# Side chains at the interface of a minibinder and a Streptomyces DUF2690 protein

The target was a DUF2690 domain-containing protein from Streptomyces, possibly a single domain of it.

Target sequence: MAAVAAAVVIAALSVRGPGTGQPTSLASPGLDPAPGCQGKACDGKDPDHMFCGLPGRVDSLGPQHRTGTGASVEFRYSKECAAAWGRIWHSKVGDAIEVSAPGDRPRRVVIRDTADTGVYRFTPMVGGPDRTNLRLCFIPAGGTGRECFDS

The design began as a minibinder of 66 residues.

Starting sequence: MFRFTEEDYDILNNPSPEEVKNGSYYKPYKKIYEKYKKKGKLKEFFKSLSIQHRYLLKKYLKLLKQ

Computed backbone of the complex, before any changes:
């Protein structure tokens, strides 16, 4: 684990109030880590380590999908990172998801630990995609019964 | 073995645009924090959070000390 989240880019000069009714000095976004990458530079990078999924930076791209084995999967898209990824929960050990853009290698996460079956897991990012032209595939443990969804 | 409940997933899911705008998305984190504090499972809970959710929870706890 990269304990050095100190790669936080201090953007104090670019930070303005957080837009809440609470005192802005107490909730100032000036201490939020800057996005760690943008566009194609995000290719293959972890959206969590890059802080692409903070509130206000990420949204669901389309609906959540419930797979035939009971897993939940969805596309995520960050405007600030200009990147997409997949999110899975309710998984089983051996399950995987992949997100891909045409012509690019799929970005994949495999659930390898029972501890991971009870939490969210993320694929690495597809950087700079056409968000209307992405595919998310779920591969259940054992490899049969692949289910794919288009963005 | 630690597993998020459906309620946990609902709270950790994408906050609404209004919650982001007004900063209120911190309030549901109090509920989860207190739940796992009472159960003596804070270590497992924090370990199970994403880096971003851990960051958000720390920010919330810092706000509580003000």
């Amino acid at each position: 684990m990269a304990a050095v989240a100190a790669a936080v880019v201090i953007a104090a000069l670019s930070v303005r109030g957080p837009g809440t009714g609470q005192p802005t000095s107490l909730a100032s976004p000036g201490l939020d880590p800057a996005p760690g990458c943008q566009g194609k530079a995000c290719d293959g990078k972890d959206p969590d380590h890059m802080f692409c999924g903070l509130p206000g930076r990420v949204d669901s791209l389309g609906p959540q999908h419930r797979t035939g084995t009971g897993a939940s999967v969805e596309f995520r898209y960050s405007k600030e990172c200009a990147a997409a990824w997949g999110r899975i929960w309710h998984s089983k050990v051996g399950d995987a998801i992949e997100v891909s853009a045409p012509g690019d290698r799929p970005r994949r996460v495999v659930i390898r630990d029972t501890a991971d079956t009870g939490v969210y897991r993320f694929t690495p990012m597809v950087g700079g995609p056409d968000r209307t032209n992405l595919r998310l595939c779920f591969i259940p443990a054992g490899g049969t019964g692949r289910e794919c969804f288009d963005s | 073995m630690f597993r998020f409940t459906e309620e946990d997933y609902d709270i950790l899911n994408n906050p609404s645009p209004e919650e982001v705008k007004n900063g209120s998305y911190y309030k549901p984190y109090k509920k989860i924090y207190e739940k796992y504090k009472k159960k003596g499972k804070l270590k497992e809970f924090f370990k199970s959070l994403s880096i971003q959710h851990r960051y958000l929870l720390k920010k919330y706890l810092k706000l509580l000390k003000q």

The site on the target was made largely of loops and helical segments. It included L26, A27, D32 and P33, the stretch from P47 to G56, and a patch around R87, H90, V119 and Y120. All structures and outcomes described here came from computation, not from experiment. Each trial made substitutions in the current lead, the best binder up to that point, and was compared with it.

## The N-terminal loop and helices 3 and 5

Trial 1 introduced R3→F + Y25→I, and much looser binding was predicted. In the binder's N-terminal loop, R3 had hydrogen bonded to target T117 and rested against target G118, while Y25 in helix 3 had covered target P55. Phenylalanine cannot make arginine's side-chain hydrogen bonds, and isoleucine offers no flat ring to a proline. The variant could not be placed reliably on the target, so neither explanation could be checked.

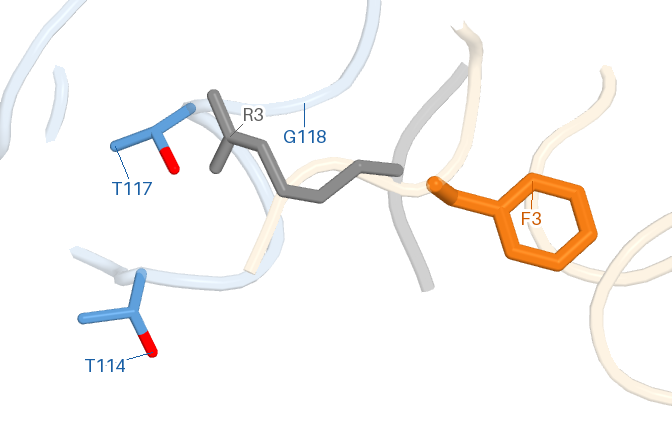
R3→F laid onto the earlier design's pose near target T114, T117 and G118, with the old side chain gray, the new one orange and target residues blue. Throughout, dashed lines are the polar contacts of just the one model drawn; a bond that most other predictions lack is treated as absent in the text.

In trial 2, the model suggested that Q52→W + L63→M hindered recognition of the target. Both positions lay in helix 5. Q52 had hydrogen bonded to target D48 and to the backbone of target C52, G53 and L54. Tryptophan kept its own backbone bond to D48 and lay against G53 and L54, but lost the rest of this network, probably because a bulky ring suits such a polar niche poorly. M63 lost leucine's contact with target L26 and A27, and the binder shifted.

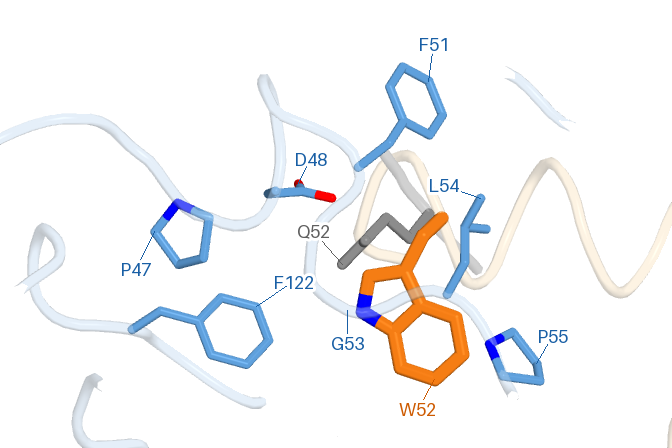
Q52→W beside target D48, F51, G53 and L54.

Trial 3 evaluated R54→F + K59→R, and this binder was expected to bind more weakly than the current lead. Position 54 had no lasting target contact with either side chain. R59 preserved lysine's salt bridge to target D32 and also touched target L31. However, the binder moved, losing the backbone hydrogen bonds from I51 and Q52 to target D48 and the contact of H53 with target Y120. These losses may have outweighed the preserved charge pair.

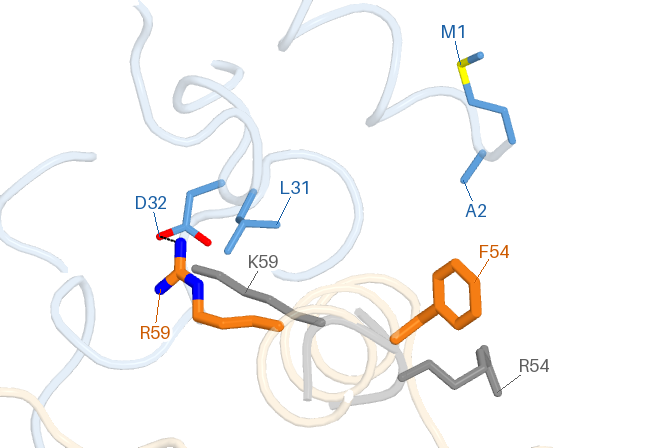
R54→F + K59→R with target L31 and D32.

The S50→A + R54→L variant of trial 4 was judged far worse in predicted binding, and no dependable complex emerged. S50, just before helix 5, had only grazed target D48 and F122, and R54 had made no stable contact. The contacts did not explain so large an effect.

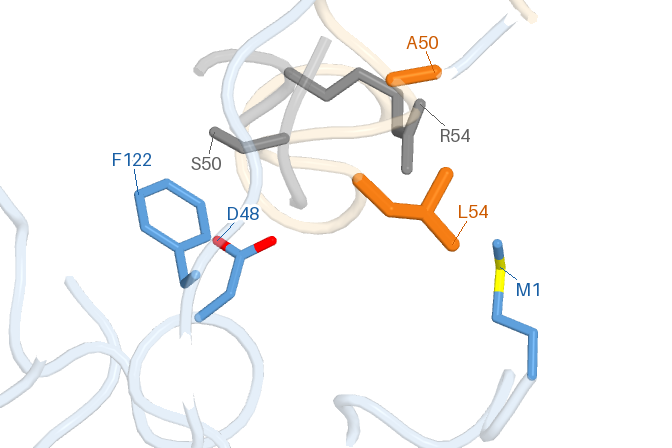
S50→A + R54→L laid onto the earlier design's pose, with target D48 and F122.

## Helix 1, helix 5 and their neighbouring loops

In trial 5, with E6→A + Y55→M, the modelled association was much weaker than in the current lead, and the binder's position was uncertain. E6 in helix 1 had hydrogen bonded to target H90. Y55 in helix 5 had hydrogen bonded to target D32 and nestled against target P33, F51 and L54. The pair removed a polar group from each helix, along with an aromatic ring, and either change could have been responsible.

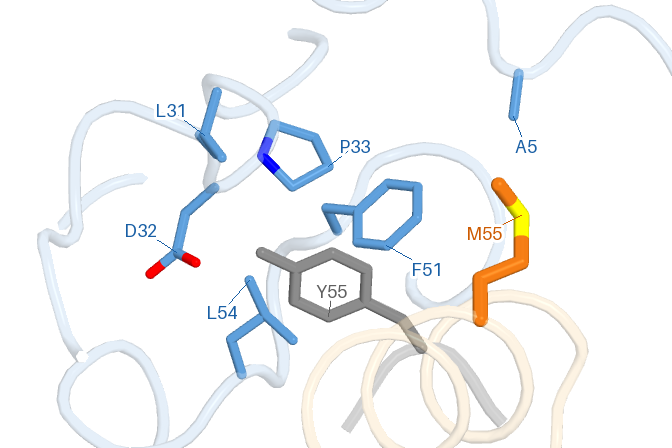
Y55→M laid onto the earlier design's pose among target D32, P33, F51 and L54.

The L12→V + K59→Y variant of trial 6, modelled with the target, appeared to be a far weaker binder and gave no trustworthy pose. L12 in helix 1 had made only slight contact with target Y120. K59 had paired with target D32, so the loss of its positive charge was a plausible cause, though the valine was not tested separately.

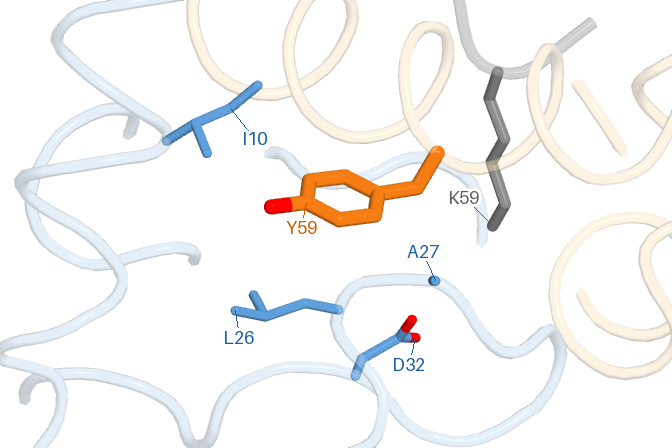
K59→Y near target L26, A27 and D32.

Introducing F4→L + S50→H in trial 7 led to a prediction of much looser binding, again without a reliable placement. In the N-terminal loop, F4 had lain against target V119 and formed a main-chain hydrogen bond with target G118. Leucine kept the hydrophobic character, whereas histidine put a ring where a small serine had approached target D48 and F122. Crowding at position 50 was possible but unproven.

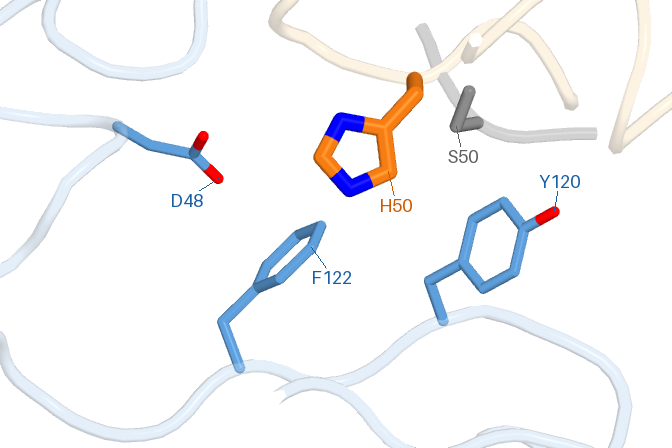
S50→H near target D48, Y120 and F122.

For trial 8, the calculations indicated that Y9→L + Q52→E impaired recognition. In helix 1, L9 retained tyrosine's contacts with target W89, H90, V119 and Y120, but not its hydrogen bonds to the backbone of target G118 and V119. E52 kept glutamine's bonds to the target backbone, while trading a hydrogen bond to target D48 for a close approach of like charges. The binder shifted, and N13 gained contact with target Y120 as H53 lost it. R3 also lost its bond to the backbone of target T117. No single change could be blamed.

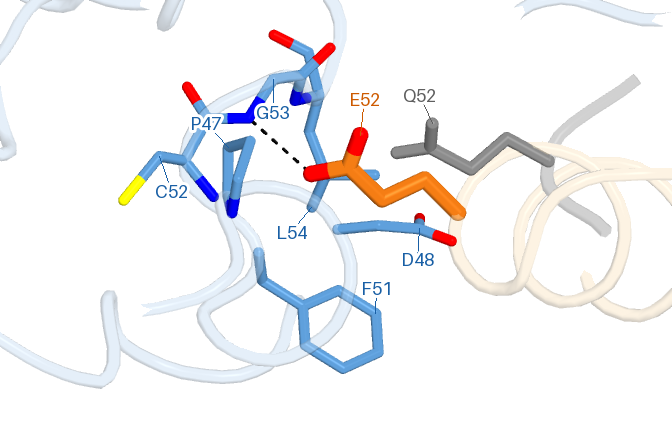
Q52→E beside target D48, F51, C52, G53 and L54.

Trial 9 tested Y9→M + I51→H, giving a binder computed to bind more strongly than the current lead. M9 touched only target V119 and Y120, without tyrosine's hydrogen bonds. In helix 5, H51 kept isoleucine's backbone bond to target D48 and its contacts with target H49 and F51. As the binder resettled, N14 took over from N13 in bonding to target R87, N13 met target Y120, and R3 and F4 lost contacts with target G118. A flexible methionine may have allowed a better seating, or histidine may have suited its partly polar surroundings. Both substitutions were carried forward.

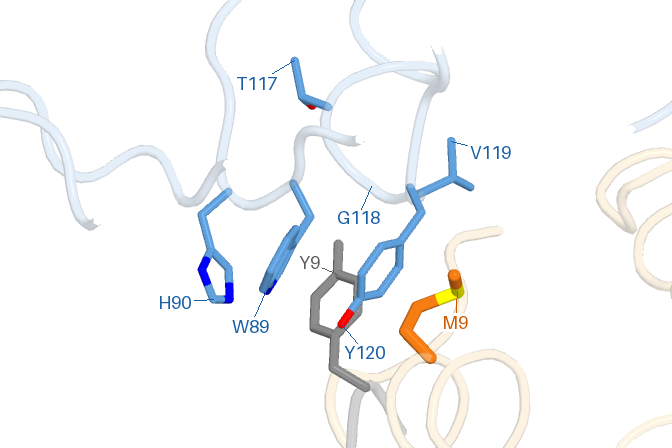
Y9→M with target W89, H90, V119 and Y120.

## The surfaces facing target P55 and T117

When the N14→E + Y25→N variant of trial 10 was compared with the new lead, its predicted binding was worse. N14, in the loop after helix 1, had hydrogen bonded to target R87 and Y120. Glutamate instead formed a salt bridge with target R76 and touched target V58, but came near the like charge of target D59. N25 gave up tyrosine's contacts with target A27 and P55. The new salt bridge apparently did not repay these costs.

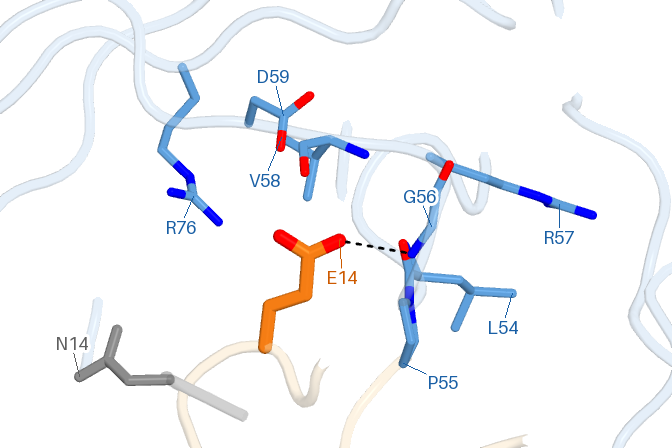
N14→E near target V58, D59 and R76.

With R3→F + Y25→A in trial 11, the computed interaction was far weaker than in the current lead, and no credible pose was found. R3 had by now been bonding to target T117 and the backbone of target T114. As in trial 1, the pair removed both this hydrogen bond donor and the ring over target P55, so their effects remained entangled.

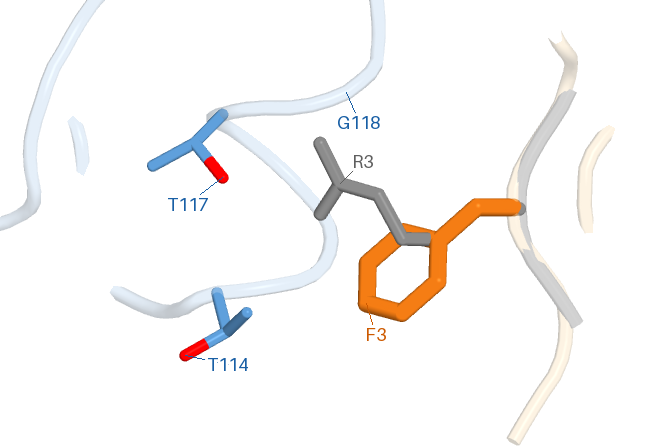
R3→F laid onto the earlier design's pose near target T114, T117 and G118.

Modelling of R3→Y + G23→Y in trial 12 pointed to a much weaker binder, whose placement was unresolved. The loop residue G23 had just brushed target A27, and tyrosine there added bulk and restricted the backbone. Y25 was intact this time, which strengthened the suspicion that an aromatic residue was a poor replacement for R3, although the change at G23 could also have been the cause.

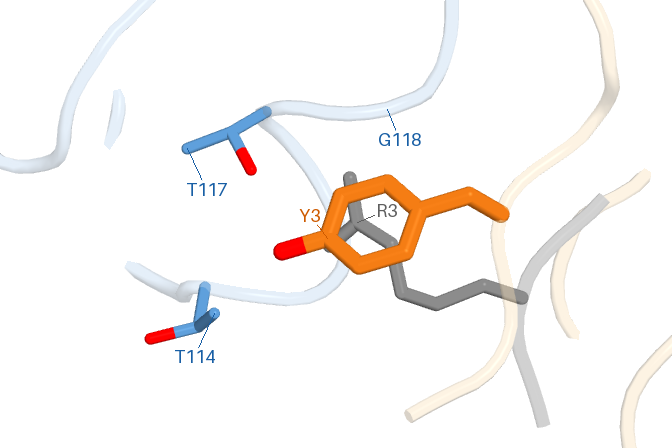
R3→Y near target T114, T117 and G118.

Trial 13 brought in V20→Y + Y26→P, and the forecast was much looser binding. In helix 2, Y20 kept valine's contact with target P55 and added a hydrogen bond to target D32. P26 lost tyrosine's contact with target A27. The binder moved, and although Y55 reached target L54, Y25 left target P55 and N14 lost its bond to target R87. Proline lacks a backbone amide hydrogen and may have distorted helix 3.

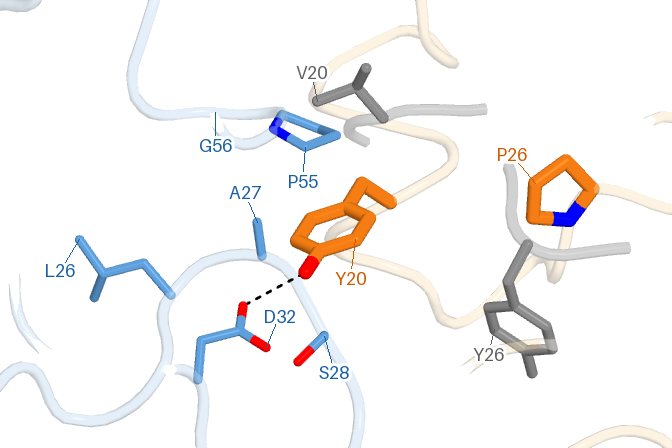
V20→Y + Y26→P with target A27, D32 and P55.

According to the model, H51→K + L56→E in trial 14 severely hindered recognition, leaving no convincing complex. In helix 5, H51 had lain against target D48, H49 and F51, and L56 against target L54 and P55. Both new side chains were charged, and glutamate in particular would be costly to bury against leucine and proline.

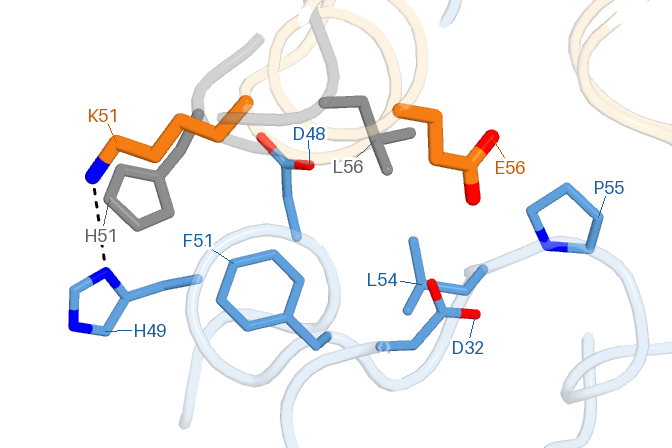
H51→K + L56→E with target D48, H49, F51, L54 and P55.

## The edge near target G118 and the niche beside target D48

Trial 15 examined R3→K + F4→L, and this binder was predicted to bind more strongly than the current lead. K3 rested against target G118 without arginine's hydrogen bonds to target T114 and T117. L4 only skimmed target G118 and V119, and Y55 gained contact with target L54. These contacts did not readily explain the gain, but they suggested that arginine's bonds were dispensable and that a flexible, positive side chain sufficed. The result also cast suspicion on S50→H in trial 7, although the lead had since changed. Both substitutions were kept.

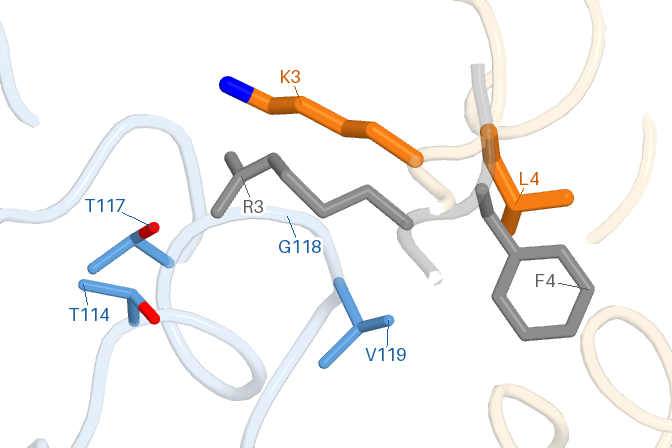
R3→K + F4→L with target T114, T117, G118 and V119.

The K30→V + Q52→E variant of trial 16 was judged better than the current lead in modelled binding. Position 30, in helix 3, made no persistent target contact before or after. E52 kept the hydrogen bonds to the backbone of target C52, G53 and L54, despite lying near the like charge of target D48. L64 gained contact with target L26, while Y55 lost target L54. Backbone amides are good partners for a carboxylate, but Q52→E had also been in the weaker variant of trial 8, so its effect may have depended on the accompanying residues. The pair was carried forward.

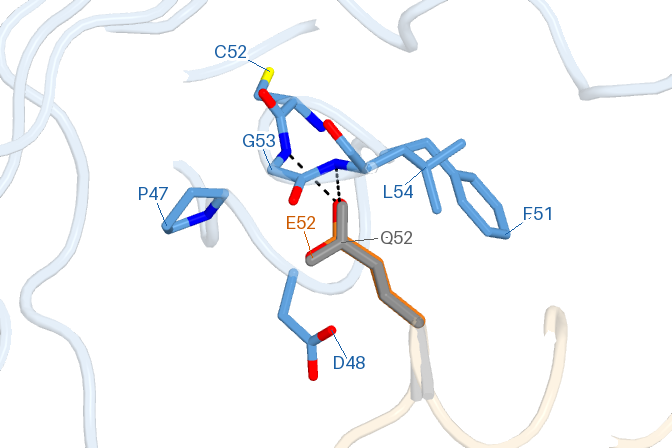
Q52→E with target D48, F51, C52, G53 and L54.

In the E52→D + Y55→K variant of trial 17, the predicted association was far weaker than in the current lead, and the binder could not be positioned with confidence. Aspartate is one carbon shorter than glutamate and may have fallen short of the target backbone. Lysine could in principle pair with target D32, but it lacked the ring that had lain against target P33 and F51 and the hydroxyl available for bonding to target L31 and D32.

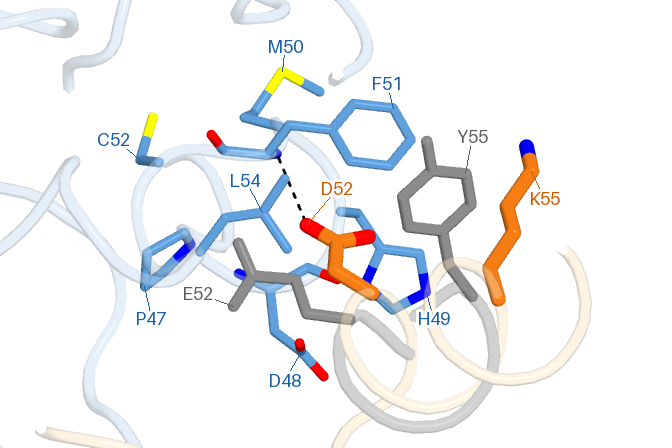
E52→D + Y55→K with target D48, F51, C52 and L54.

## What the target asks of a binder

The best design overall came from trial 16 and carried R3→K + F4→L + Y9→M + K30→V + I51→H + Q52→E. Its interface was modelled with confidence, and its predicted binding was far better than that of the starting design.

Final sequence: MFKLTEEDMDILNNPSPEEVKNGSYYKPYVKIYEKYKKKGKLKEFFKSLSHEHRYLLKKYLKLLKQ

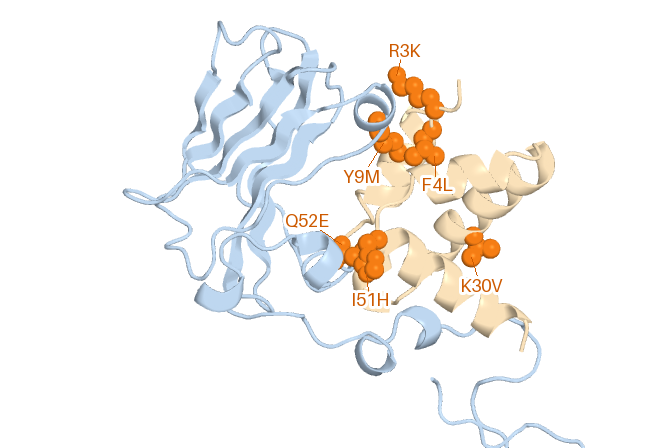
The whole final complex, with the target pale blue, the binder pale orange and the side chains that differ from the start shown as orange spheres.

Because substitutions came in pairs, the preferences at individual positions remained inferences. The predictions favored an interface carried by binder helix 5, with histidine at 51 against target H49 and F51, and glutamate or glutamine at 52 reaching the backbone of target C52 to L54. They also favored tyrosine at 55 and lysine at 59 beside target D32, and leucine at 56 against target L54 and P55. Binder Y60, L63 and L64 completed this face around target L26.

Elsewhere on the binder, the predictions favored tyrosine at 25 over target P55, methionine at 9 against target V119 and Y120, and a flexible, positive residue at 3. The best design also kept polar partners for target H90 and R87 in E6 and N14. The changes to avoid were those found only in weaker predicted binders: an aromatic residue at 3 or 59, a bulky or shortened side chain at 52, charge at 56, proline in helix 3, loss of the tyrosine at 25 or 55, and the tested replacements of S50 and R54.